The target is a STAS/SEC14 domain-containing protein from Erythrobacteraceae, and the sequence used here may be a single domain of it. The binder is an antibody Fv, with residues numbered sequentially along each chain rather than by an antibody scheme.

Target: MAITDRIVSARLNEEHGELHYRCGGLWDEHSIDELFDCLNRASEPLVRARKPIYALGDFTTAMPQVRATAEKIGAHLRNAKEFGLERMAIYGAPILMRMQYKRFAPDVNVEFFDTKGQALNWLREGR

Starting Fv: VH: QVQLQQSGAELVRPGTSVKISCKASGYILTRLIIGWVKQRPGHGLEWIGDINPKDGLTNYNEKFKGKATLTADTSSSTAYMQLSSLTSEDSAVYFCATRNRLGEYWGQGTTLTVSS VL: DIQMTQSSSSFSVSLGDRTTITCKASEDILPYLAWFQQKPGNAPRLLISGASFLQTGVPSRFSGSGSGKDYTLSITSLQTEDVATYYCQQNAGSSSTFGGGTKLEIK

The two are predicted to dock like this:
């Protein structure tokens, strides 16, 4: 079983101005750059337009990362906030991943949900 | 848009503490990350740290741990930096700053003079 | 901490010339590099974020480039108002750092 197999995909939902992404597996401080590049490329139209970014993360296969990788994730999220990330709704994350996110990414407006529907409702609230 | 207004210049004695304020207007403080920067003449810019006022969590430059303490009061829309155990090396201009998708905003600077 | 080195502390350039200012990081920081302009008595002004993303209101004669550890701020057709000190800043690590600055002067 390859639970540590890295997956990342991202797409822009133009109807709602949303970045929908999925990530999972075990990364390291070098390979995590591929995840960031995927997210940055997908969000580029919104960044160029200086529009707010509303992100929906599918973390159903996500797992805790080693400290160095978690710190790079935190830095990426801080930068994403500067480029317009307004909200991040994450669903399906294991409890340990939620705890790690809160420790290393305190700078972002991120919330965790059990279901995609709950995440989308929160992400779209107040337009 | 966002405006950051800092407290005025300070003249203090070595060994004391000072608290510099940074009042945000034009935006909700809890949606900002407030950074602090030191500038001594001839020494360029040094990042001190930042604070997320929503949860009070901070990141510090290791050089400034134990020297600087960052706090925020959401009810007054004000971030604070306390500098302790002051020496002449702490004499500088101190800035608060924040950045979002629309721009970057700096306070006017607070000059701190630690008398020798 | 990630160290940022600006090897040139000052340049003398002629009006209308093209100039470049370089910045080297101690580790890979792409794209989390910013360029600032600062004139005496003023707060720094953000020119470029994300290595190459020009900020609103900044003249198009400014541009940024680079990857990995090596980054460049380019100014074409230098104007008198471009006389300033320029700093790079990284935001890739858990703490941020500035380069030492490069002062741009008119010959």
């Amino acid at each position: 079983m390859a639970i540590t197999d890295r997956i990342v995909s991202a797409r822009l939902n133009e109807e709602h101005g949303e970045l929908h992404y999925r990530c999972g597996g075990l990364w390291d401080e070098h390979s995590i750059d591929e995840l960031f590049d995927c997210l940055n490329r997908a969000s580029e139209p919104l960044v160029r337009a200086r529009k707010p970014i509303y992100a929906l993360g599918d973390f159903t296969t996500a797992m805790p990362q080693v400290r160095a990788t978690a710190e790079k994730i935190g830095a990426h999220l801080r930068n994403a906030k500067e480029f317009g990330l307004e909200r991040m709704a994450i669903y399906g994350a294991p409890i340990l991943m939620r705890m790690q996110y809160k420790r290393f990414a305190p700078d972002v407006n991120v919330e965790f949900f059990d279901t995609k529907g709950q995440a989308l409702n929160w992400l779209r609230e107040g337009r | 848009q966002v405006q950051l207004q800092q407290s005025g210049a300070e003249l203090v004695r070595p060994g004391t503490s000072v608290k510099i304020s940074c009042k945000a207007s034009g935006y909700i403080l809890t949606r900002l990350i407030i950074g602090w920067v030191k500038q001594r003449p001839g020494h360029g810019l040094e990042w001190i740290g930042d604070i997320n006022p929503k949860d009070g969590l901070t990141n510090y430059n290791e050089k400034f741990k134990g020297k600087a303490t960052l706090t925020a009061d959401t009810s007054s829309s004000t971030a604070y930096m306390q500098l302790s155990s002051l020496t002449s090396e702490d004499s500088a201009v101190y800035f608060c700053a924040t950045r979002n998708r629309l721009g970057e905003y700096w306070g006017q600077g607070t000059t701190l003079t630690v008398s020798s | 901490d990630i160290q940022m080195t600006q090897s040139s502390s000052s340049f003398s350039v002629s009006l209308g010339d093209r100039t470049t200012i370089t910045c080297k990081a101690s580790e890979d920081i792409l794209p989390y590099l910013a360029w600032f302009q600062q004139k005496p008595g003023n707060a720094p002004r953000l020119l470029i974020s994300g290595a190459s993303f020009l900020q609103t209101g900044v003249p198009s004669r400014f541009s940024g480039s680079g990857s990995g550890k090596d980054y460049t701020l380019s100014i074409t057709s230098l104007q008198t108002e471009d006389v300033a000190t320029y700093y790079c800043q990284q935001n890739a690590g858990s703490s941020s750092t500035f380069g030492g600055g490069t002062k741009l002067e008119i010959k």

The site spans helical target residues, including V47, R48 and much of the stretch from A75 to F83, and loop residues such as R50, K51, P52, P106 and D107. All structures and binding effects below are computed, with none measured at the bench. Each mutant is compared with the parent, meaning the best design so far.

Q: What does light-chain P31D do?

A: It underperforms in silico and is dropped. This CDR-L1 proline only grazes target N40, and the mutant cannot be docked with confidence. So faint a contact hardly explains the loss, though proline may help hold the loop in shape.

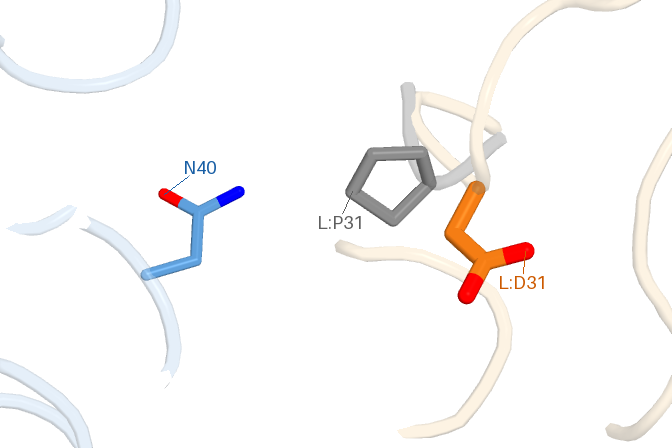
Light-chain P31D near target N40, overlaid on the parent's pose, with the old side chain gray, the new one orange and target residues blue. Each close-up shows one of several predicted models, with close polar atoms joined by dashes; the text counts only contacts that most of the models share.

Q: How about heavy-chain R101N with light-chain Y32H?

A: The pair is predicted to be deleterious and is set aside. In CDR-H3, R101 lies against target R50, K51, P52 and G84, hydrogen-bonds to the backbones of R50 and E82, and forms a salt bridge with E86. In CDR-L1, Y32 rests on target H76 and N79. Both replacements are smaller and may cover less surface, but the mutant has no reliable pose and neither can be blamed alone.

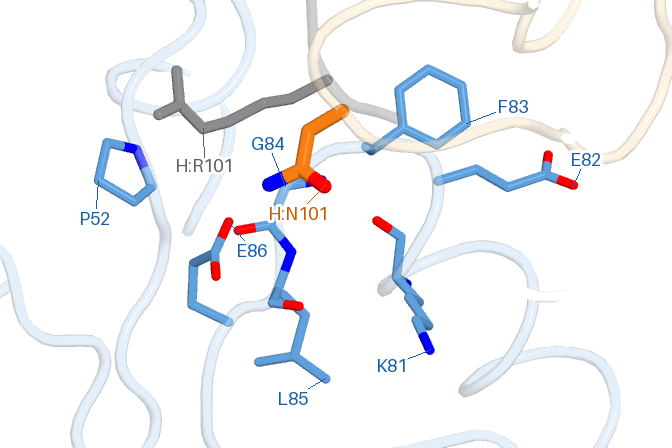
Heavy-chain R101N overlaid on the parent's pose, with target P52 and K81 through E86.

Q: What happens with heavy-chain R99K?

A: The mutant underperforms in silico, so arginine stays. R99, in CDR-H3, presses against target E82 and makes a salt bridge with it, while lysine leaves the binding mode uncertain. The charge is unchanged, which suggests that arginine's reach or its flat guanidinium group matters.

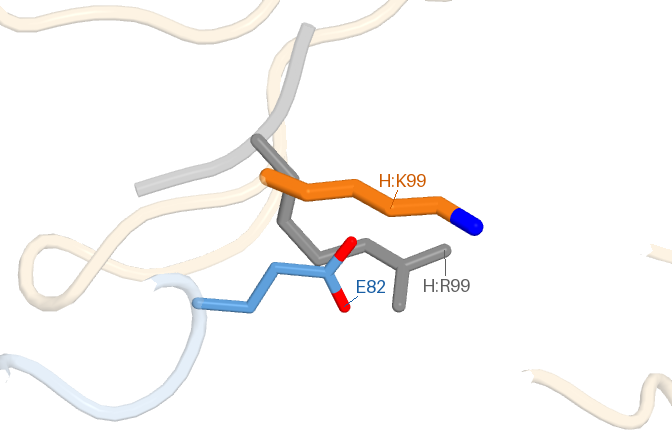
Heavy-chain R99K with target E82.

Q: And light-chain F53Y/L54I?

A: Together they are predicted to be deleterious, and neither is kept. In CDR-L2, F53 nestles among target V47, R48, R50 and F83, while L54 hydrogen-bonds to R50 through its backbone. No dependable pose emerges for the mutant. The added hydroxyl might fit poorly, or the beta-branched isoleucine might shift the backbone.

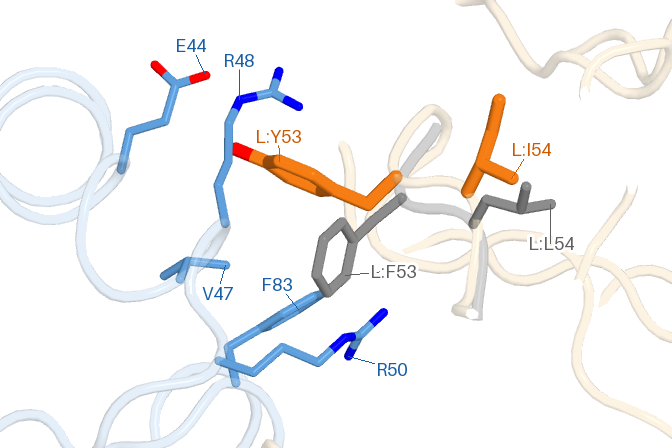
Light-chain F53Y/L54I with target E44, V47, R48, R50 and F83.

Q: What comes of heavy-chain R31K/D55N?

A: This mutant outperforms the parent in silico by a wide margin and takes its place. Position 31, in CDR-H1, skims target K81 both before and after. In CDR-H2, D55 only brushed target P106, whereas N55 hydrogen-bonds to target D107. Replacing a negative charge with a hydrogen-bond donor near an aspartate is a plausible reason, although the substitutions are not tested separately. The gain comes despite heavy-chain R101 losing its salt bridge to target E86.

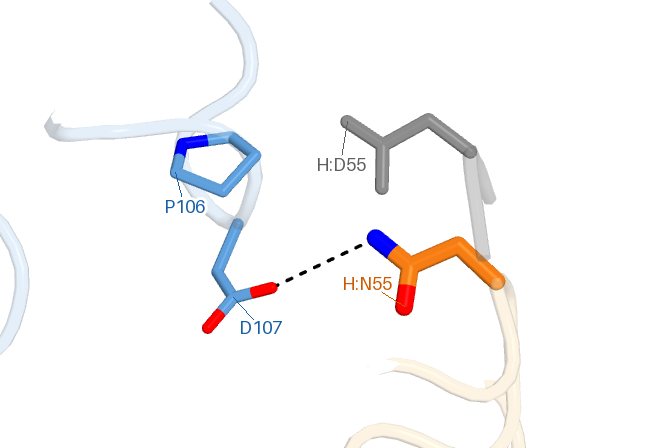
Heavy-chain D55N with target P106 and D107.

Q: What is the effect of light-chain G93S?

A: It is predicted to be beneficial and is carried forward. Glycine and serine at this CDR-L3 position both make only glancing contact with target A75, so the contacts offer no explanation. Serine may make the loop less flexible.

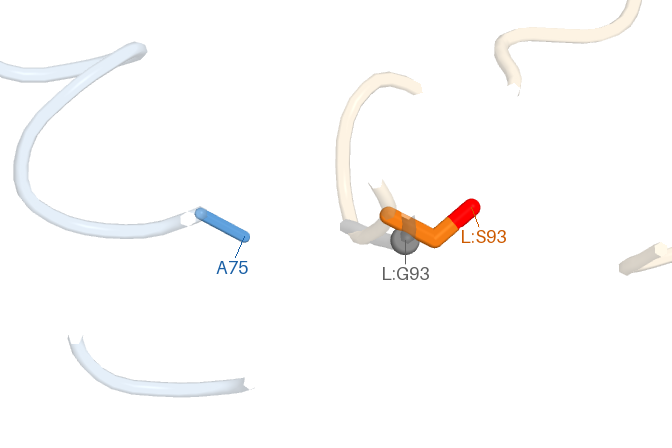
Light-chain G93S with target A75.

Q: How does heavy-chain N52F/R101Y fare?

A: It underperforms badly in silico and is discarded. In the parent, N52 of CDR-H2 touches and hydrogen-bonds to target D107, and R101 still lies along target K51, P52 and G84, bonded to the backbones of R50 and E82. The mutant cannot be placed reliably. Phenylalanine has no polar group to offer D107, and tyrosine may be a poor stand-in for a long, flexible arginine; either or both could be responsible.

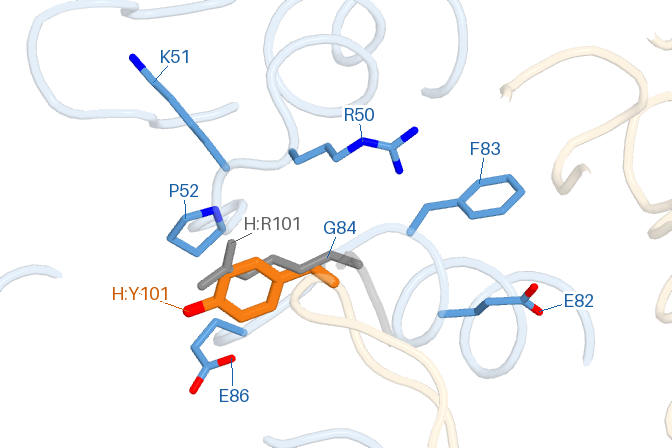
Heavy-chain R101Y with target R50, K51, P52, E82, F83, G84 and E86.

Q: What about heavy-chain N52D/L57H?

A: The predicted effect is beneficial, making this the new parent. Within CDR-H2, H57 keeps leucine's contact with target P106 and adds a hydrogen bond to target D107. D52 still touches D107, but trades a hydrogen bond for an approach between like charges, and heavy-chain N55 also loses its bond to D107. Histidine looks the likelier source of the gain, but only the pair is tested.

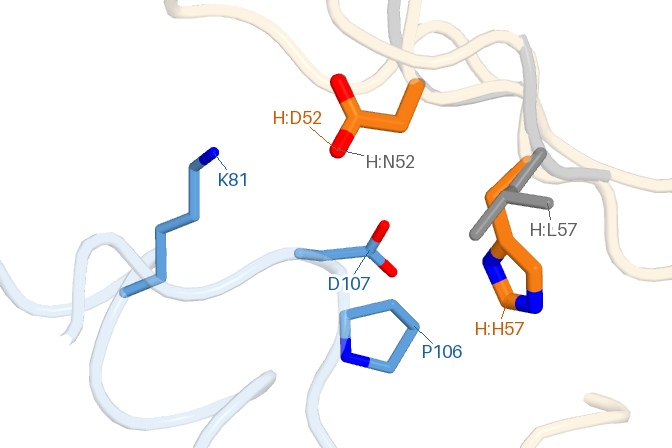
Heavy-chain N52D/L57H with target K81, P106 and D107.

Q: What does heavy-chain K54R change?

A: It is predicted to be neutral, and the parent stands. K54, in CDR-H2, has no lasting contact with the target. Arginine reaches the backbone of target P106 with a hydrogen bond but also nears the positive charge of target K81, and the two effects may cancel.

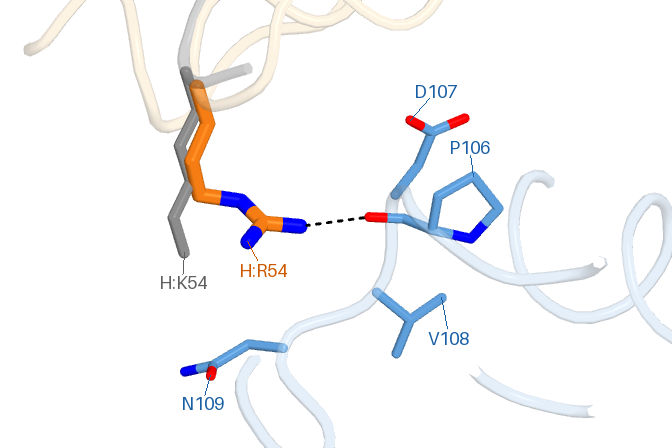
Heavy-chain K54R with target P106, D107, V108 and N109.

Q: How does light-chain Q55D/N91S turn out?

A: It outperforms the parent in silico, and both substitutions are kept. In CDR-L2, a passing contact with target R50 becomes a salt bridge from D55. In CDR-L3, S91 retains the backbone hydrogen bond to target N79 and adds a side-chain one. Heavy-chain R99 also gains close contact with target E82. An acid beside an arginine and a small hydroxyl beside an amide both make chemical sense, so the credit cannot be divided.

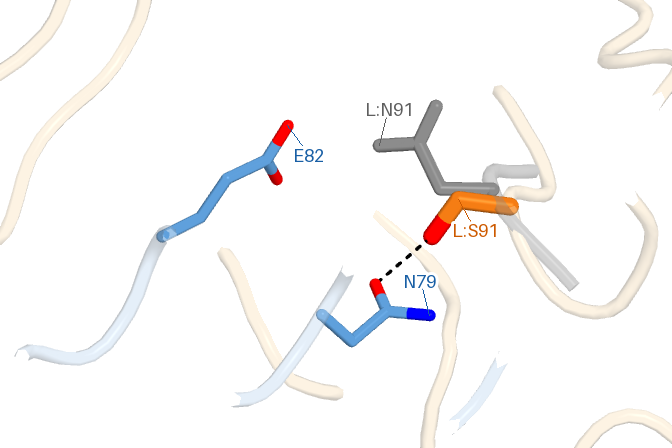
Light-chain N91S with target N79 and E82.

Q: What follows from light-chain F53R?

A: The substitution is predicted to be deleterious and is not adopted. Arginine still touches target V47 and F83, but gives up the ring's contacts with target R48 and R50 and brings a positive charge near R50. This patch, greasy and edged with arginines, seems to suit phenylalanine better.

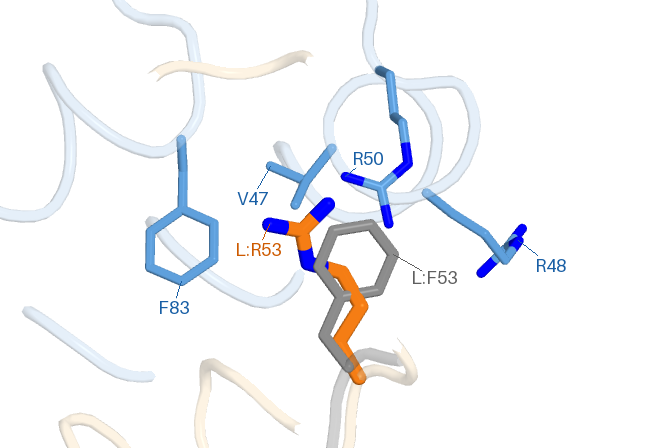
Light-chain F53R with target V47, R48, R50 and F83.

Q: What if heavy-chain I33T accompanies light-chain F53R?

A: The mutant falls far below the parent in silico and is dropped. I33, in CDR-H1, lies against target R78, K81 and D107; threonine exchanges that for a hydrogen bond to K81, and heavy-chain D52 gains a salt bridge to K81. Light-chain R53 hydrogen-bonds to the backbone of target V47 but again sits near R50. The loss is larger than with F53R alone, suggesting that the new polar contacts do not make up for isoleucine's nonpolar bulk.

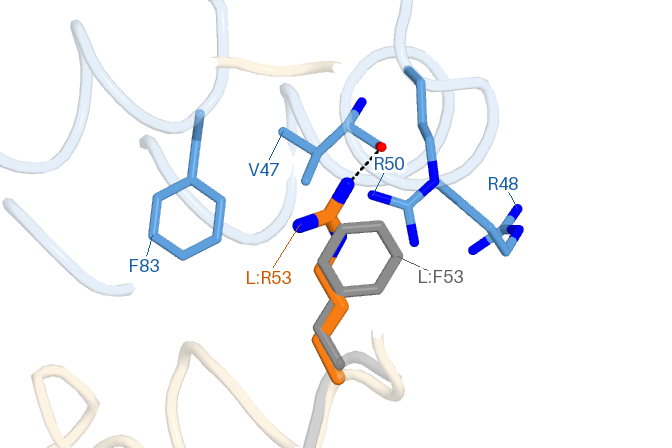
Light-chain F53R with target V47, R48, R50 and F83.

Q: And heavy-chain K54R together with light-chain F53R?

A: This combination underperforms in silico, leaving the parent unchanged. Heavy-chain R54 swaps lysine's faint contacts with target P106 and D107 for a hydrogen bond to the P106 backbone, close to the like charge of K81. Light-chain R53 touches target V47 and F83 but loses R48 and R50. Given its showing alone, F53R probably accounts for the decline.

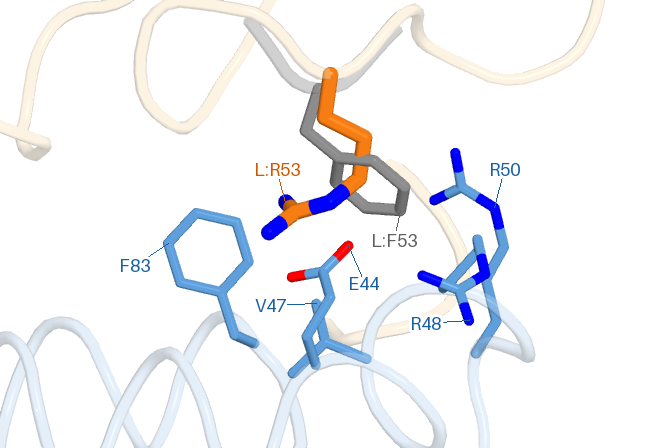
Light-chain F53R with target E44, V47, R48, R50 and F83.

Q: What does heavy-chain K54R do alone in the current parent?

A: Once more the prediction is neutral, so lysine stays. Where lysine only brushed target P106 and D107, arginine hydrogen-bonds to both backbones. It also remains near target K81, where repulsion may offset those bonds.

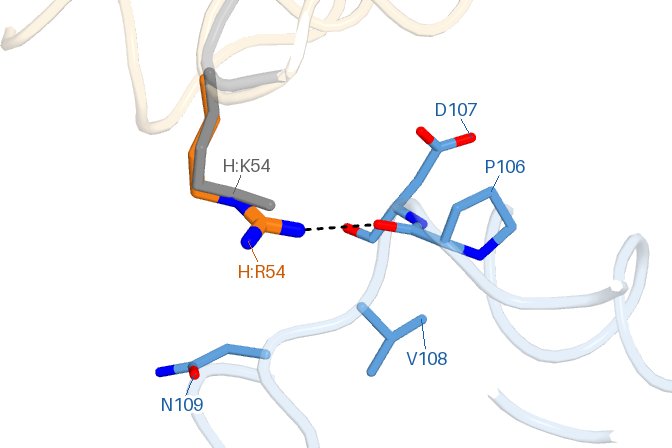
Heavy-chain K54R with target P106, D107, V108 and N109.

The best design overall carries heavy-chain R31K/N52D/D55N/L57H and light-chain Q55D/N91S/G93S. It far outperforms the starting Fv in silico, and its interface is modelled with confidence.

Final Fv: VH: QVQLQQSGAELVRPGTSVKISCKASGYILTKLIIGWVKQRPGHGLEWIGDIDPKNGHTNYNEKFKGKATLTADTSSSTAYMQLSSLTSEDSAVYFCATRNRLGEYWGQGTTLTVSS VL: DIQMTQSSSSFSVSLGDRTTITCKASEDILPYLAWFQQKPGNAPRLLISGASFLDTGVPSRFSGSGSGKDYTLSITSLQTEDVATYYCQQSASSSSTFGGGTKLEIK

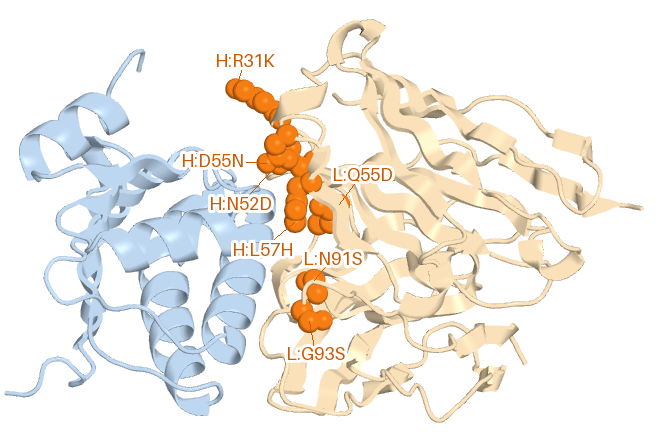
The whole final complex, with the target pale blue, the binder pale orange and side chains that differ from the start shown as orange spheres.

So what does this target want? On the heavy-chain side, the predictions favor arginine at 99 to pair with target E82, and arginine at 101 to lie along the target's R50 to P52 loop. They favor nonpolar I33 against target R78 and K81, with heavy-chain D50 supplying a salt bridge to R78. Around target P106 and D107, the preferred designs offer hydrogen-bond donors, heavy-chain N55 and H57.

On the light-chain side, they favor phenylalanine at 53 against target V47 and F83, an acid at 55 for target R50, and Y32 and a small polar S91 around target H76 and N79. Light-chain P31 and S93 are preferred too, despite making little contact.

The predictions argue against a positive charge at light-chain 53, lysine at heavy-chain 99 and aspartate at light-chain 31. Replacing heavy-chain R101 or I33 also looks risky, though both are tested only in pairs. Extra hydrogen bonds alone are no guide to predicted binding, especially when they cost nonpolar contact or bring like charges together.